Side-chain substitutions in a minibinder for a Levilinea peptidase-domain protein

The starting design is a helical minibinder of 81 residues, set against the strands and an adjoining loop of the Peptidase S24/S26A/S26B/S26C domain-containing protein from Levilinea saccharolytica. All structures here are predicted, and every binding outcome is computed from them rather than measured.

Target sequence: MLKILKVSGFSLEPDFQDGDYVLIARWPGWGPRVGQVVALHQPAYGTLLKRVWSLDPAAGTVEVRGQHPHSVDSRTFGPVPIGSLMGRVIWKISKPAAHPPLKGKGKD

Starting design: MSEEERIQRRIRKIAEFYEAAEEEGDEEFQEFLEKVLERIISIKETDPNYPEKLEKLFEEYEEEMREKFGDKYEKYLKKLQ

A model of the two together, with the target as the first chain:
Amino acid sequence: MLKILKVSGFSLEPDFQDGDYVLIARWPGWGPRVGQVVALHQPAYGTLLKRVWSLDPAAGTVEVRGQHPHSVDSRTFGPVPIGSLMGRVIWKISKPAAHPPLKGKGKD
Amino acid sequence: MSEEERIQRRIRKIAEFYEAAEEEGDEEFQEFLEKVLERIISIKETDPNYPEKLEKLFEEYEEEMREKFGDKYEKYLKKLQ
């Protein structure tokens, strides 16, 4: 029902930045809505975070788009099946404010 | 540092633990962390006094981690340092 994904890349800047974490949720009866950010699996590009641009309920598909000018999204690969959506981003866990790392920082 | 920034940093640490657990294939730890995150969201959505409730939850979660996961918890702490 819940998953954590690490944001990689730039397609949803400035709202989501490389290195942010997002919490992805899916529950019974959930469906995408225009404007939501969703995680999806795309066969050629892997796991992506994109914004829902439009829905086609009759076809069972959505169009997704990034915000960055170089976003690879439905304008490149077309609409995606609703079943390829992993869930909706319900929360962003941002990177800390930029501070100089201390010697021996916690990731050593 | 503001109370909100301290809370955000602790939540981000939980996400870092989750990423490390996923790399190890540690499904038990992933499920535990998912439940902790679920409680955090519920508190933030429903309780106007959520900063105090979250501080208490963070203390409880850390105690539970030591109790249930012991050496695993210490292993993940070293990875994230």

On the binder's first helix, Ile11 lies against target Trp91 and Ile93, while Arg12, Ala15, Glu16 and Glu19 gather around target Tyr21. Glu19 also forms a salt bridge with target Lys6. The second helix covers a hydrophobic patch made of target Leu2, Ile4, Leu23 and Trp91. Each substitution is made in the binder and judged against the best design so far.

Problem: Evaluate how isoleucine 41 to lysine, in the second helix, affects the starting design.

Solution: The variant probably matches it. Ile41 rests on target Leu23 and Trp91, whereas lysine lies against Ile90 and Trp91. Its long hydrocarbon stem may replace enough of the lost packing. The starting design stays.

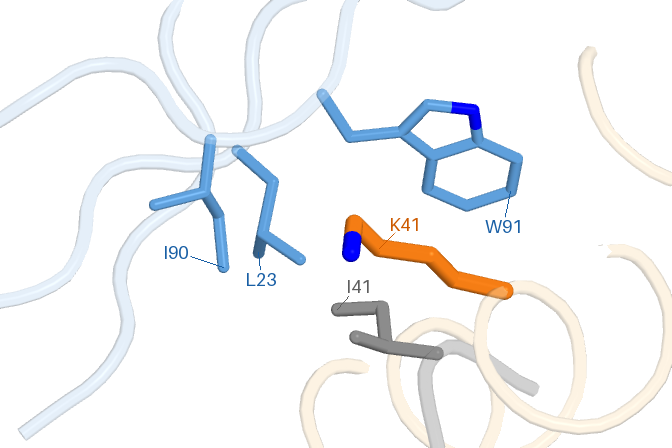
Isoleucine 41 to lysine, with the old side chain in gray, the new one in orange, and target Leu23, Ile90 and Trp91 in blue. These views use one predicted model apiece and draw its polar contacts as dashes; the description keeps to bonds found in a majority of the models.

Problem: Rate arginine 12 to glutamine, in the first helix: helps, hurts, or neutral?

Solution: It hurts predicted binding badly and is dropped. Arg12 hydrogen-bonds to the backbone of target Gly19 and Ser94 and lies along Tyr21 and the stretch from Ile93 to Pro96. The variant cannot be placed reliably, perhaps because glutamine is too small to span this surface.

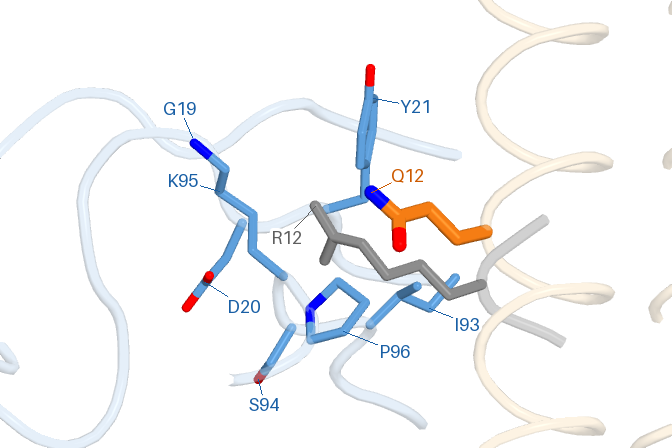
Arginine 12 to glutamine, with target Gly19 to Tyr21 and Ile93 to Pro96.

Problem: Is leucine 80 to lysine, in the third helix, likely to hurt the interaction?

Solution: No, the predicted interaction stays about the same. Neither side chain keeps a consistent contact with the target, which probably explains the indifference. Leu80 remains.

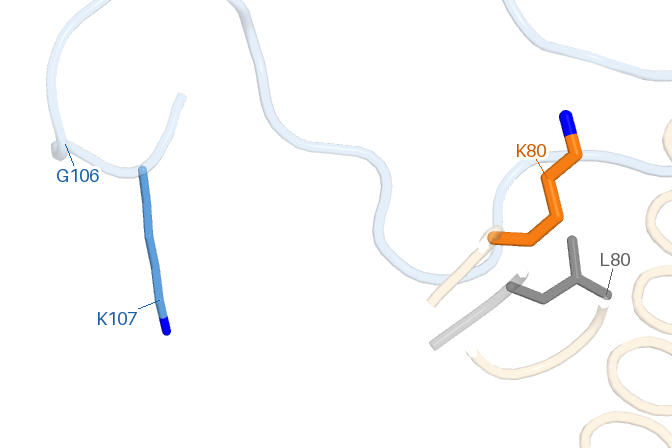
Leucine 80 to lysine, with target Gly106 and Lys107.

Problem: Which way does predicted affinity move with leucine 37 to glutamate, in the second helix?

Solution: Upward, and this becomes the best design so far. Both side chains touch target Ile4, but the binder shifts. Its Glu4, Ile7 and Gln8 now meet target Trp91, while its Arg12, Tyr18 and Ile40 leave target Ile93, Ile4 and Trp91, respectively. The gain may come from this new seating, since the local contact does not explain it.

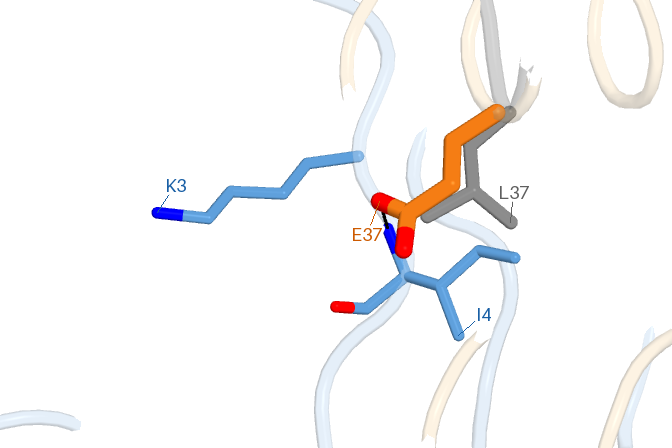
Leucine 37 to glutamate beside target Lys3 and Ile4, with the earlier binder overlaid on the variant's pose.

Problem: Up, down, or flat: how does glutamate 45 to tryptophan, in the second helix, affect binding?

Solution: Sharply down, by prediction, so Glu45 stays. It forms a salt bridge with target Arg88 and leans on Trp27 and Ile90. Tryptophan removes the charge and adds bulk, either of which could explain why no dependable pose emerges.

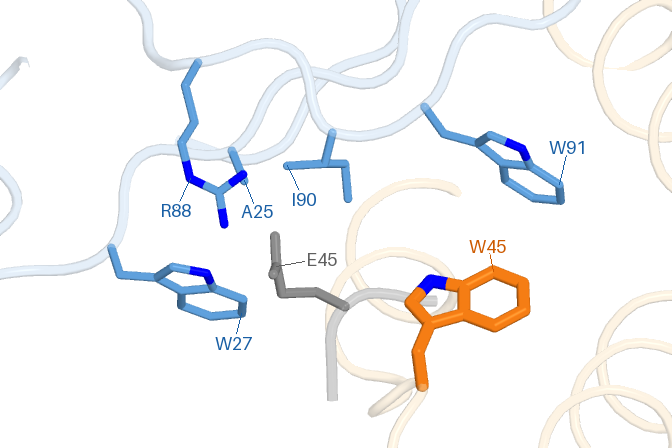
Glutamate 45 to tryptophan, overlaid on the earlier pose, with target Trp27, Arg88 and Ile90.

Problem: Describe how the variant with isoleucine 7 to tyrosine, in the first helix, binds compared with the best design so far.

Solution: It is predicted to bind far more weakly and is set aside. Ile7 sits against target Trp91, and with tyrosine the binder's placement becomes uncertain. The larger ring and its hydroxyl may not fit beside that tryptophan.

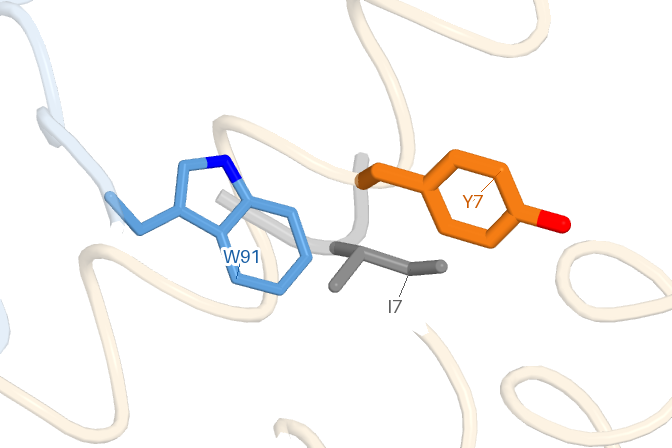
Isoleucine 7 to tyrosine, with target Trp91.

Problem: Evaluate alanine 15 to tryptophan, in the first helix, against the best design so far.

Solution: It probably underperforms by a wide margin, and Ala15 is retained. The alanine methyl group meets target Tyr21, while the variant has no trustworthy pose. A bulky indole here plausibly holds the helix away from the target.

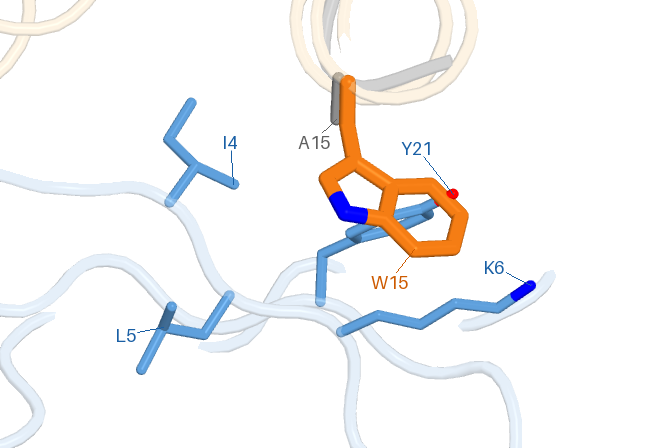
Alanine 15 to tryptophan, overlaid on the earlier pose, with target Ile4, Lys6 and Tyr21.

Problem: Rate glutamate 37 to tryptophan: helps, hurts, or neutral?

Solution: It hurts greatly in the prediction and is discarded. Glu37 lies against target Ile4, but tryptophan leaves the complex without a well-defined arrangement. Although the neighboring surface is hydrophobic, it may lack room for so large a ring.

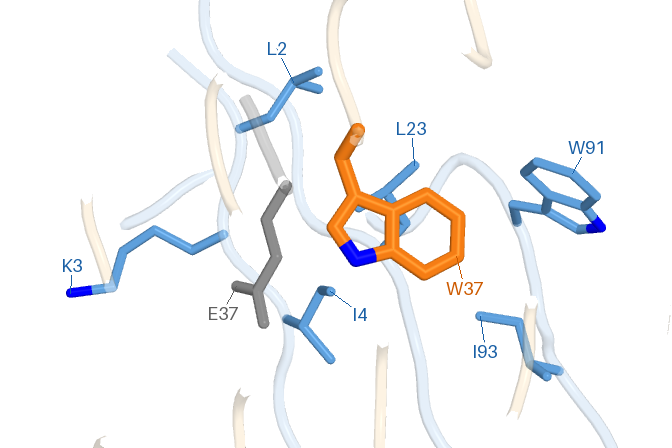
Glutamate 37 to tryptophan, with target Leu2, Ile4, Leu23, Trp91 and Ile93.

Problem: Could you say whether arginine 12 to tyrosine is likely to hurt the interaction?

Solution: No, it is predicted to help, and Tyr12 is carried forward with Glu37. Tyrosine preserves the hydrogen bond to the target's Gly19 backbone and the contacts with Tyr21, Lys95 and Pro96, and adds Ile93 and Ser94. A rigid ring with a polar tip may fill this site better than flexible arginine. Elsewhere, binder Leu54 reaches target Trp91, and binder Glu19 loses its packing against target Tyr21.

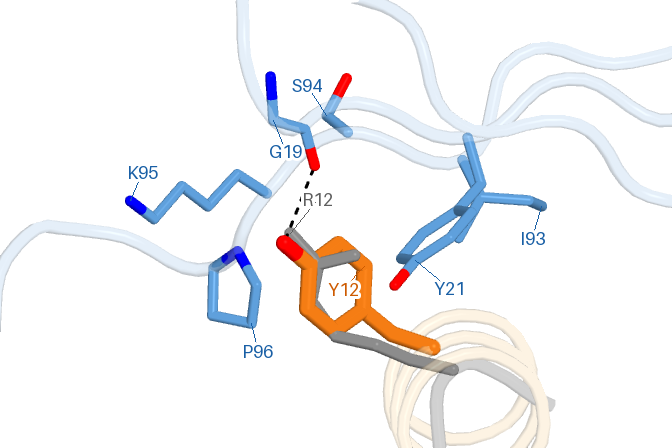
Arginine 12 to tyrosine, with target Gly19, Tyr21 and Ile93 to Pro96.

Problem: In which direction does computed affinity move with serine 42 to aspartate, in the second helix?

Solution: Downward, so Ser42 stays. Serine only grazes target Leu2, and aspartate brushes Leu2 and Trp27. Such faint contacts explain little, though a charge may be unwelcome beside these nonpolar groups.

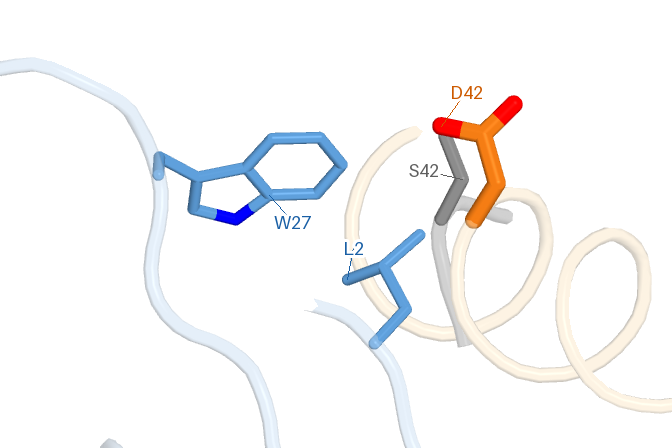
Serine 42 to aspartate, with target Leu2 and Trp27.

Problem: Answer with up, down, or flat: what does glutamate 45 to aspartate do to binding?

Solution: Up, as modelled, and Asp45 joins the best design so far. It keeps the salt bridge to target Arg88 and the contact with Ile90, and hydrogen-bonds to Trp27 where glutamate simply rested against it. Binder Thr46 also reaches target Trp27, while binder Leu54 leaves target Trp91. The shorter acid seems to position the same charge more favorably.

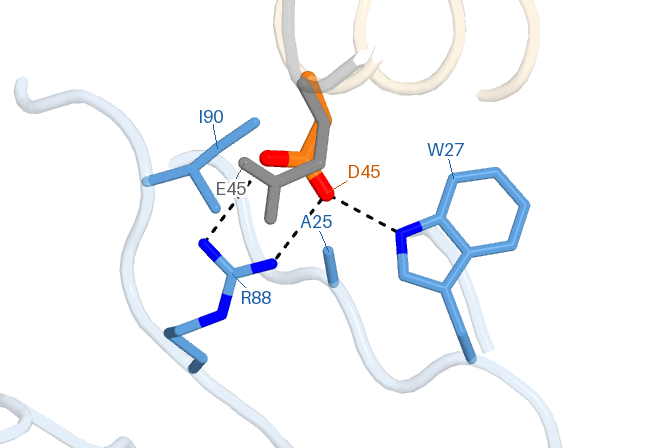
Glutamate 45 to aspartate, with target Ala25, Trp27, Arg88 and Ile90.

Problem: Describe how the best design so far binds when it now receives isoleucine 41 to lysine.

Solution: It is expected to bind more weakly, so Ile41 remains. Isoleucine now contacts target Leu2, Lys3, Ile4 and Leu23, all of which lysine abandons for Ile90 and Trp91. The binder shifts, taking its Glu4, Ile7 and Gln8 off target Trp91. Its Gln8 and Arg9 instead hydrogen-bond to the backbone of target Ser94 and Ala97, and its Tyr18 returns to target Ile4. This once-neutral substitution probably costs more because isoleucine now has more packing to lose.

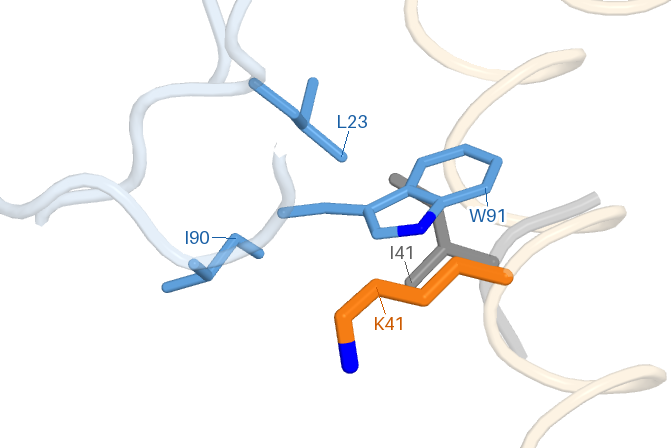
Isoleucine 41 to lysine near target Leu23, Ile90 and Trp91, with the earlier binder overlaid on the variant's pose.

Problem: Evaluate how tyrosine 12 to glutamine compares with the best design so far.

Solution: It probably falls far short and is not kept. Tyr12 bonds to the target's Gly19 backbone and covers Tyr21 and Ile93 to Pro96, whereas glutamine again gives no reliable placement. Since glutamine can also donate hydrogen bonds, reach and packing surface are likely what it lacks.

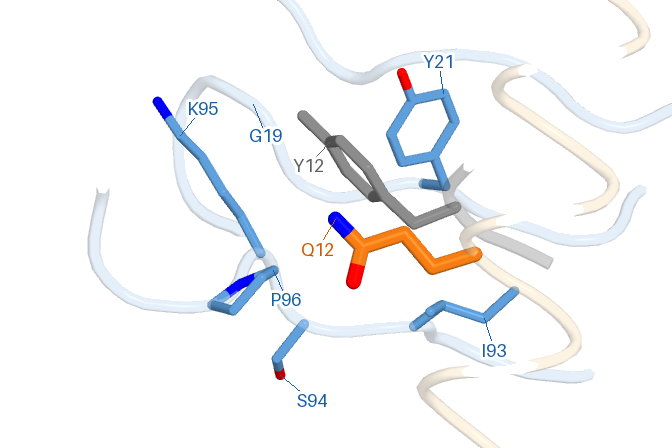
Tyrosine 12 to glutamine, with target Gly19, Tyr21 and Ile93 to Pro96.

Problem: Rate glutamate 37 to alanine: helps, hurts, or neutral?

Solution: It hurts predicted binding severely, and Glu37 stays. Glutamate rests on target Ile4, while alanine only skims Ile4 and Leu23. The binder shifts, trading the same first-helix contacts as in the latest Lys41 variant. With leucine and tryptophan also inferior, this position may need both moderate length and a polar or charged end.

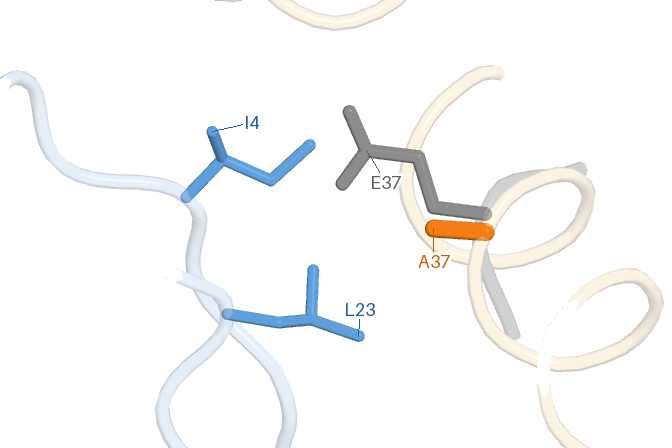
Glutamate 37 to alanine near target Ile4 and Leu23, with the earlier binder overlaid on the variant's pose.

Problem: Is glutamate 38 to leucine, in the second helix, likely to harm the interaction?

Solution: Yes, it is predicted to weaken it, so Glu38 is retained. Either residue touches target Leu2, but with leucine the binder moves. Its Glu4, Ile7 and Gln8 again leave target Trp91, and the contacts gained with target Ser94, Ala97 and Ile4 apparently do not compensate. Why leucine prompts the move is unclear.

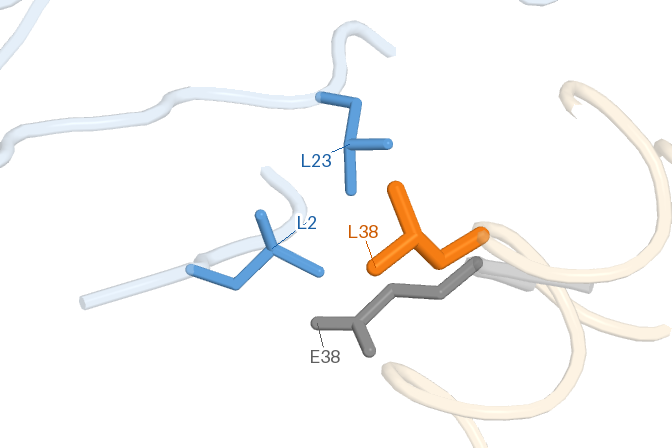
Glutamate 38 to leucine near target Leu2 and Leu23, with the earlier binder overlaid on the variant's pose.

Problem: Where does predicted affinity go with glutamate 23 to lysine, in the first helix?

Solution: Essentially nowhere, and the design is left as it is. Neither residue has a lasting target contact. Binder Glu19 trades its salt bridge to target Lys6 and its hydrogen bond to Tyr21 for packing against Tyr21. Binder Glu16 gains a hydrogen bond to that tyrosine, perhaps offsetting the loss.

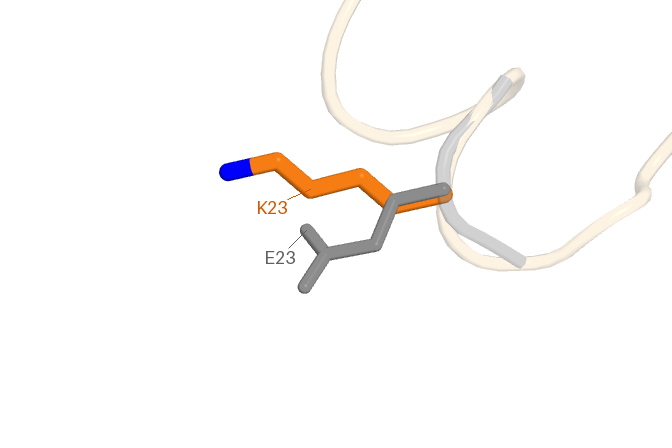
Glutamate 23 to lysine, with no target residue near enough to draw.

Problem: Up, down, or flat: how does alanine 15 to leucine affect binding?

Solution: Far down, by prediction, so Ala15 stays. Leucine reaches target Ile4 and Ile93 as well as alanine's partner Tyr21, and binder Glu16 gains polar links to target Lys6 and Tyr21. However, binder Glu38 leaves target Leu2, and target Trp27 loses its hydrogen bond with binder Asp45 and its contact with Thr46. Extra bulk under the first helix may pry the second loose.

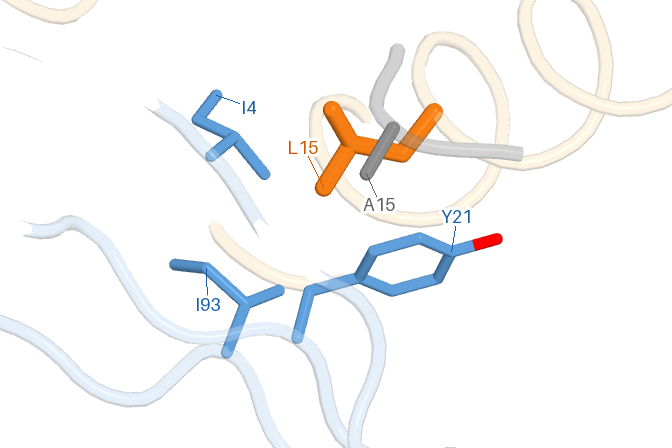
Alanine 15 to leucine, with target Ile4, Tyr21 and Ile93.

Problem: Describe how the variant with lysine 44 to glutamate, in the second helix, binds relative to the best design so far.

Solution: It is modelled to bind much more weakly and is dropped. Lys44 lies along target Ile90 and Trp91, whereas glutamate holds no consistent contact. The binder shifts, and its Glu4, Ile7 and Gln8 leave target Trp91 as new contacts form with target Ser94, Ile4 and Tyr21. Lysine's longer stem and positive charge probably suit the aromatic surface better.

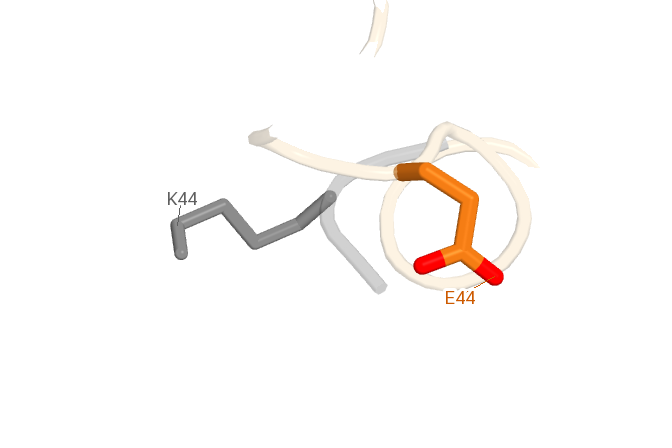
Lysine 44 to glutamate, with the earlier binder overlaid on the variant's pose and no target residue near enough to draw.

The best design overall combines leucine 37 to glutamate, arginine 12 to tyrosine and glutamate 45 to aspartate. It is predicted to bind far better than the start, with a confidently modelled interface.

Final design: MSEEERIQRRIYKIAEFYEAAEEEGDEEFQEFLEKVEERIISIKDTDPNYPEKLEKLFEEYEEEMREKFGDKYEKYLKKLQ

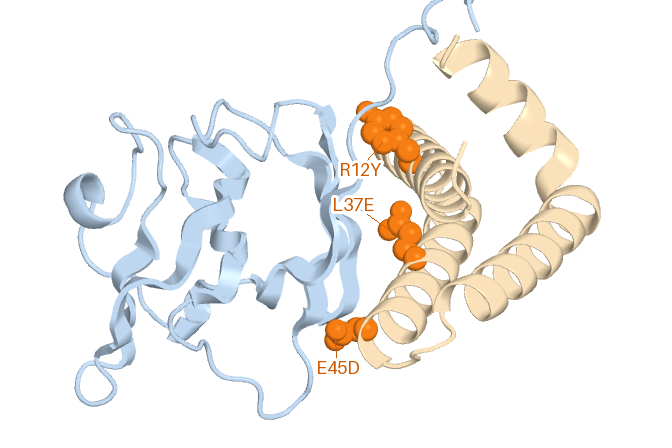
The final complex, with the target in pale blue, the binder in pale orange and the substituted side chains as orange spheres.

On the binder's first helix, the predictions favor Glu4, Ile7, Gln8 and Ile11 gathered around target Trp91, and a small alanine at position 15 against target Tyr21. Position 12 does best with a large side chain that both packs and hydrogen-bonds to the target's Gly19 backbone, with tyrosine ahead of arginine. On the second helix, they favor glutamates at 37 and 38 beside target Ile4 and Leu2, hydrophobic Ile41 on the strands, Lys44 along target Ile90 and Trp91, and a short acid at 45 linking target Arg88 and Trp27.

The predictions disfavor added bulk at binder positions 7, 15 and 45, glutamine at 12, alanine or tryptophan at 37, leucine at 38, acids at 42 and 44, and lysine at 41 in the final pose. Positions 23 and 80 tolerate lysine without benefit. New contacts alone do not ensure better predicted binding, and every variant seen to pull binder Glu4, Ile7 and Gln8 off target Trp91 fares worse despite gaining contacts elsewhere.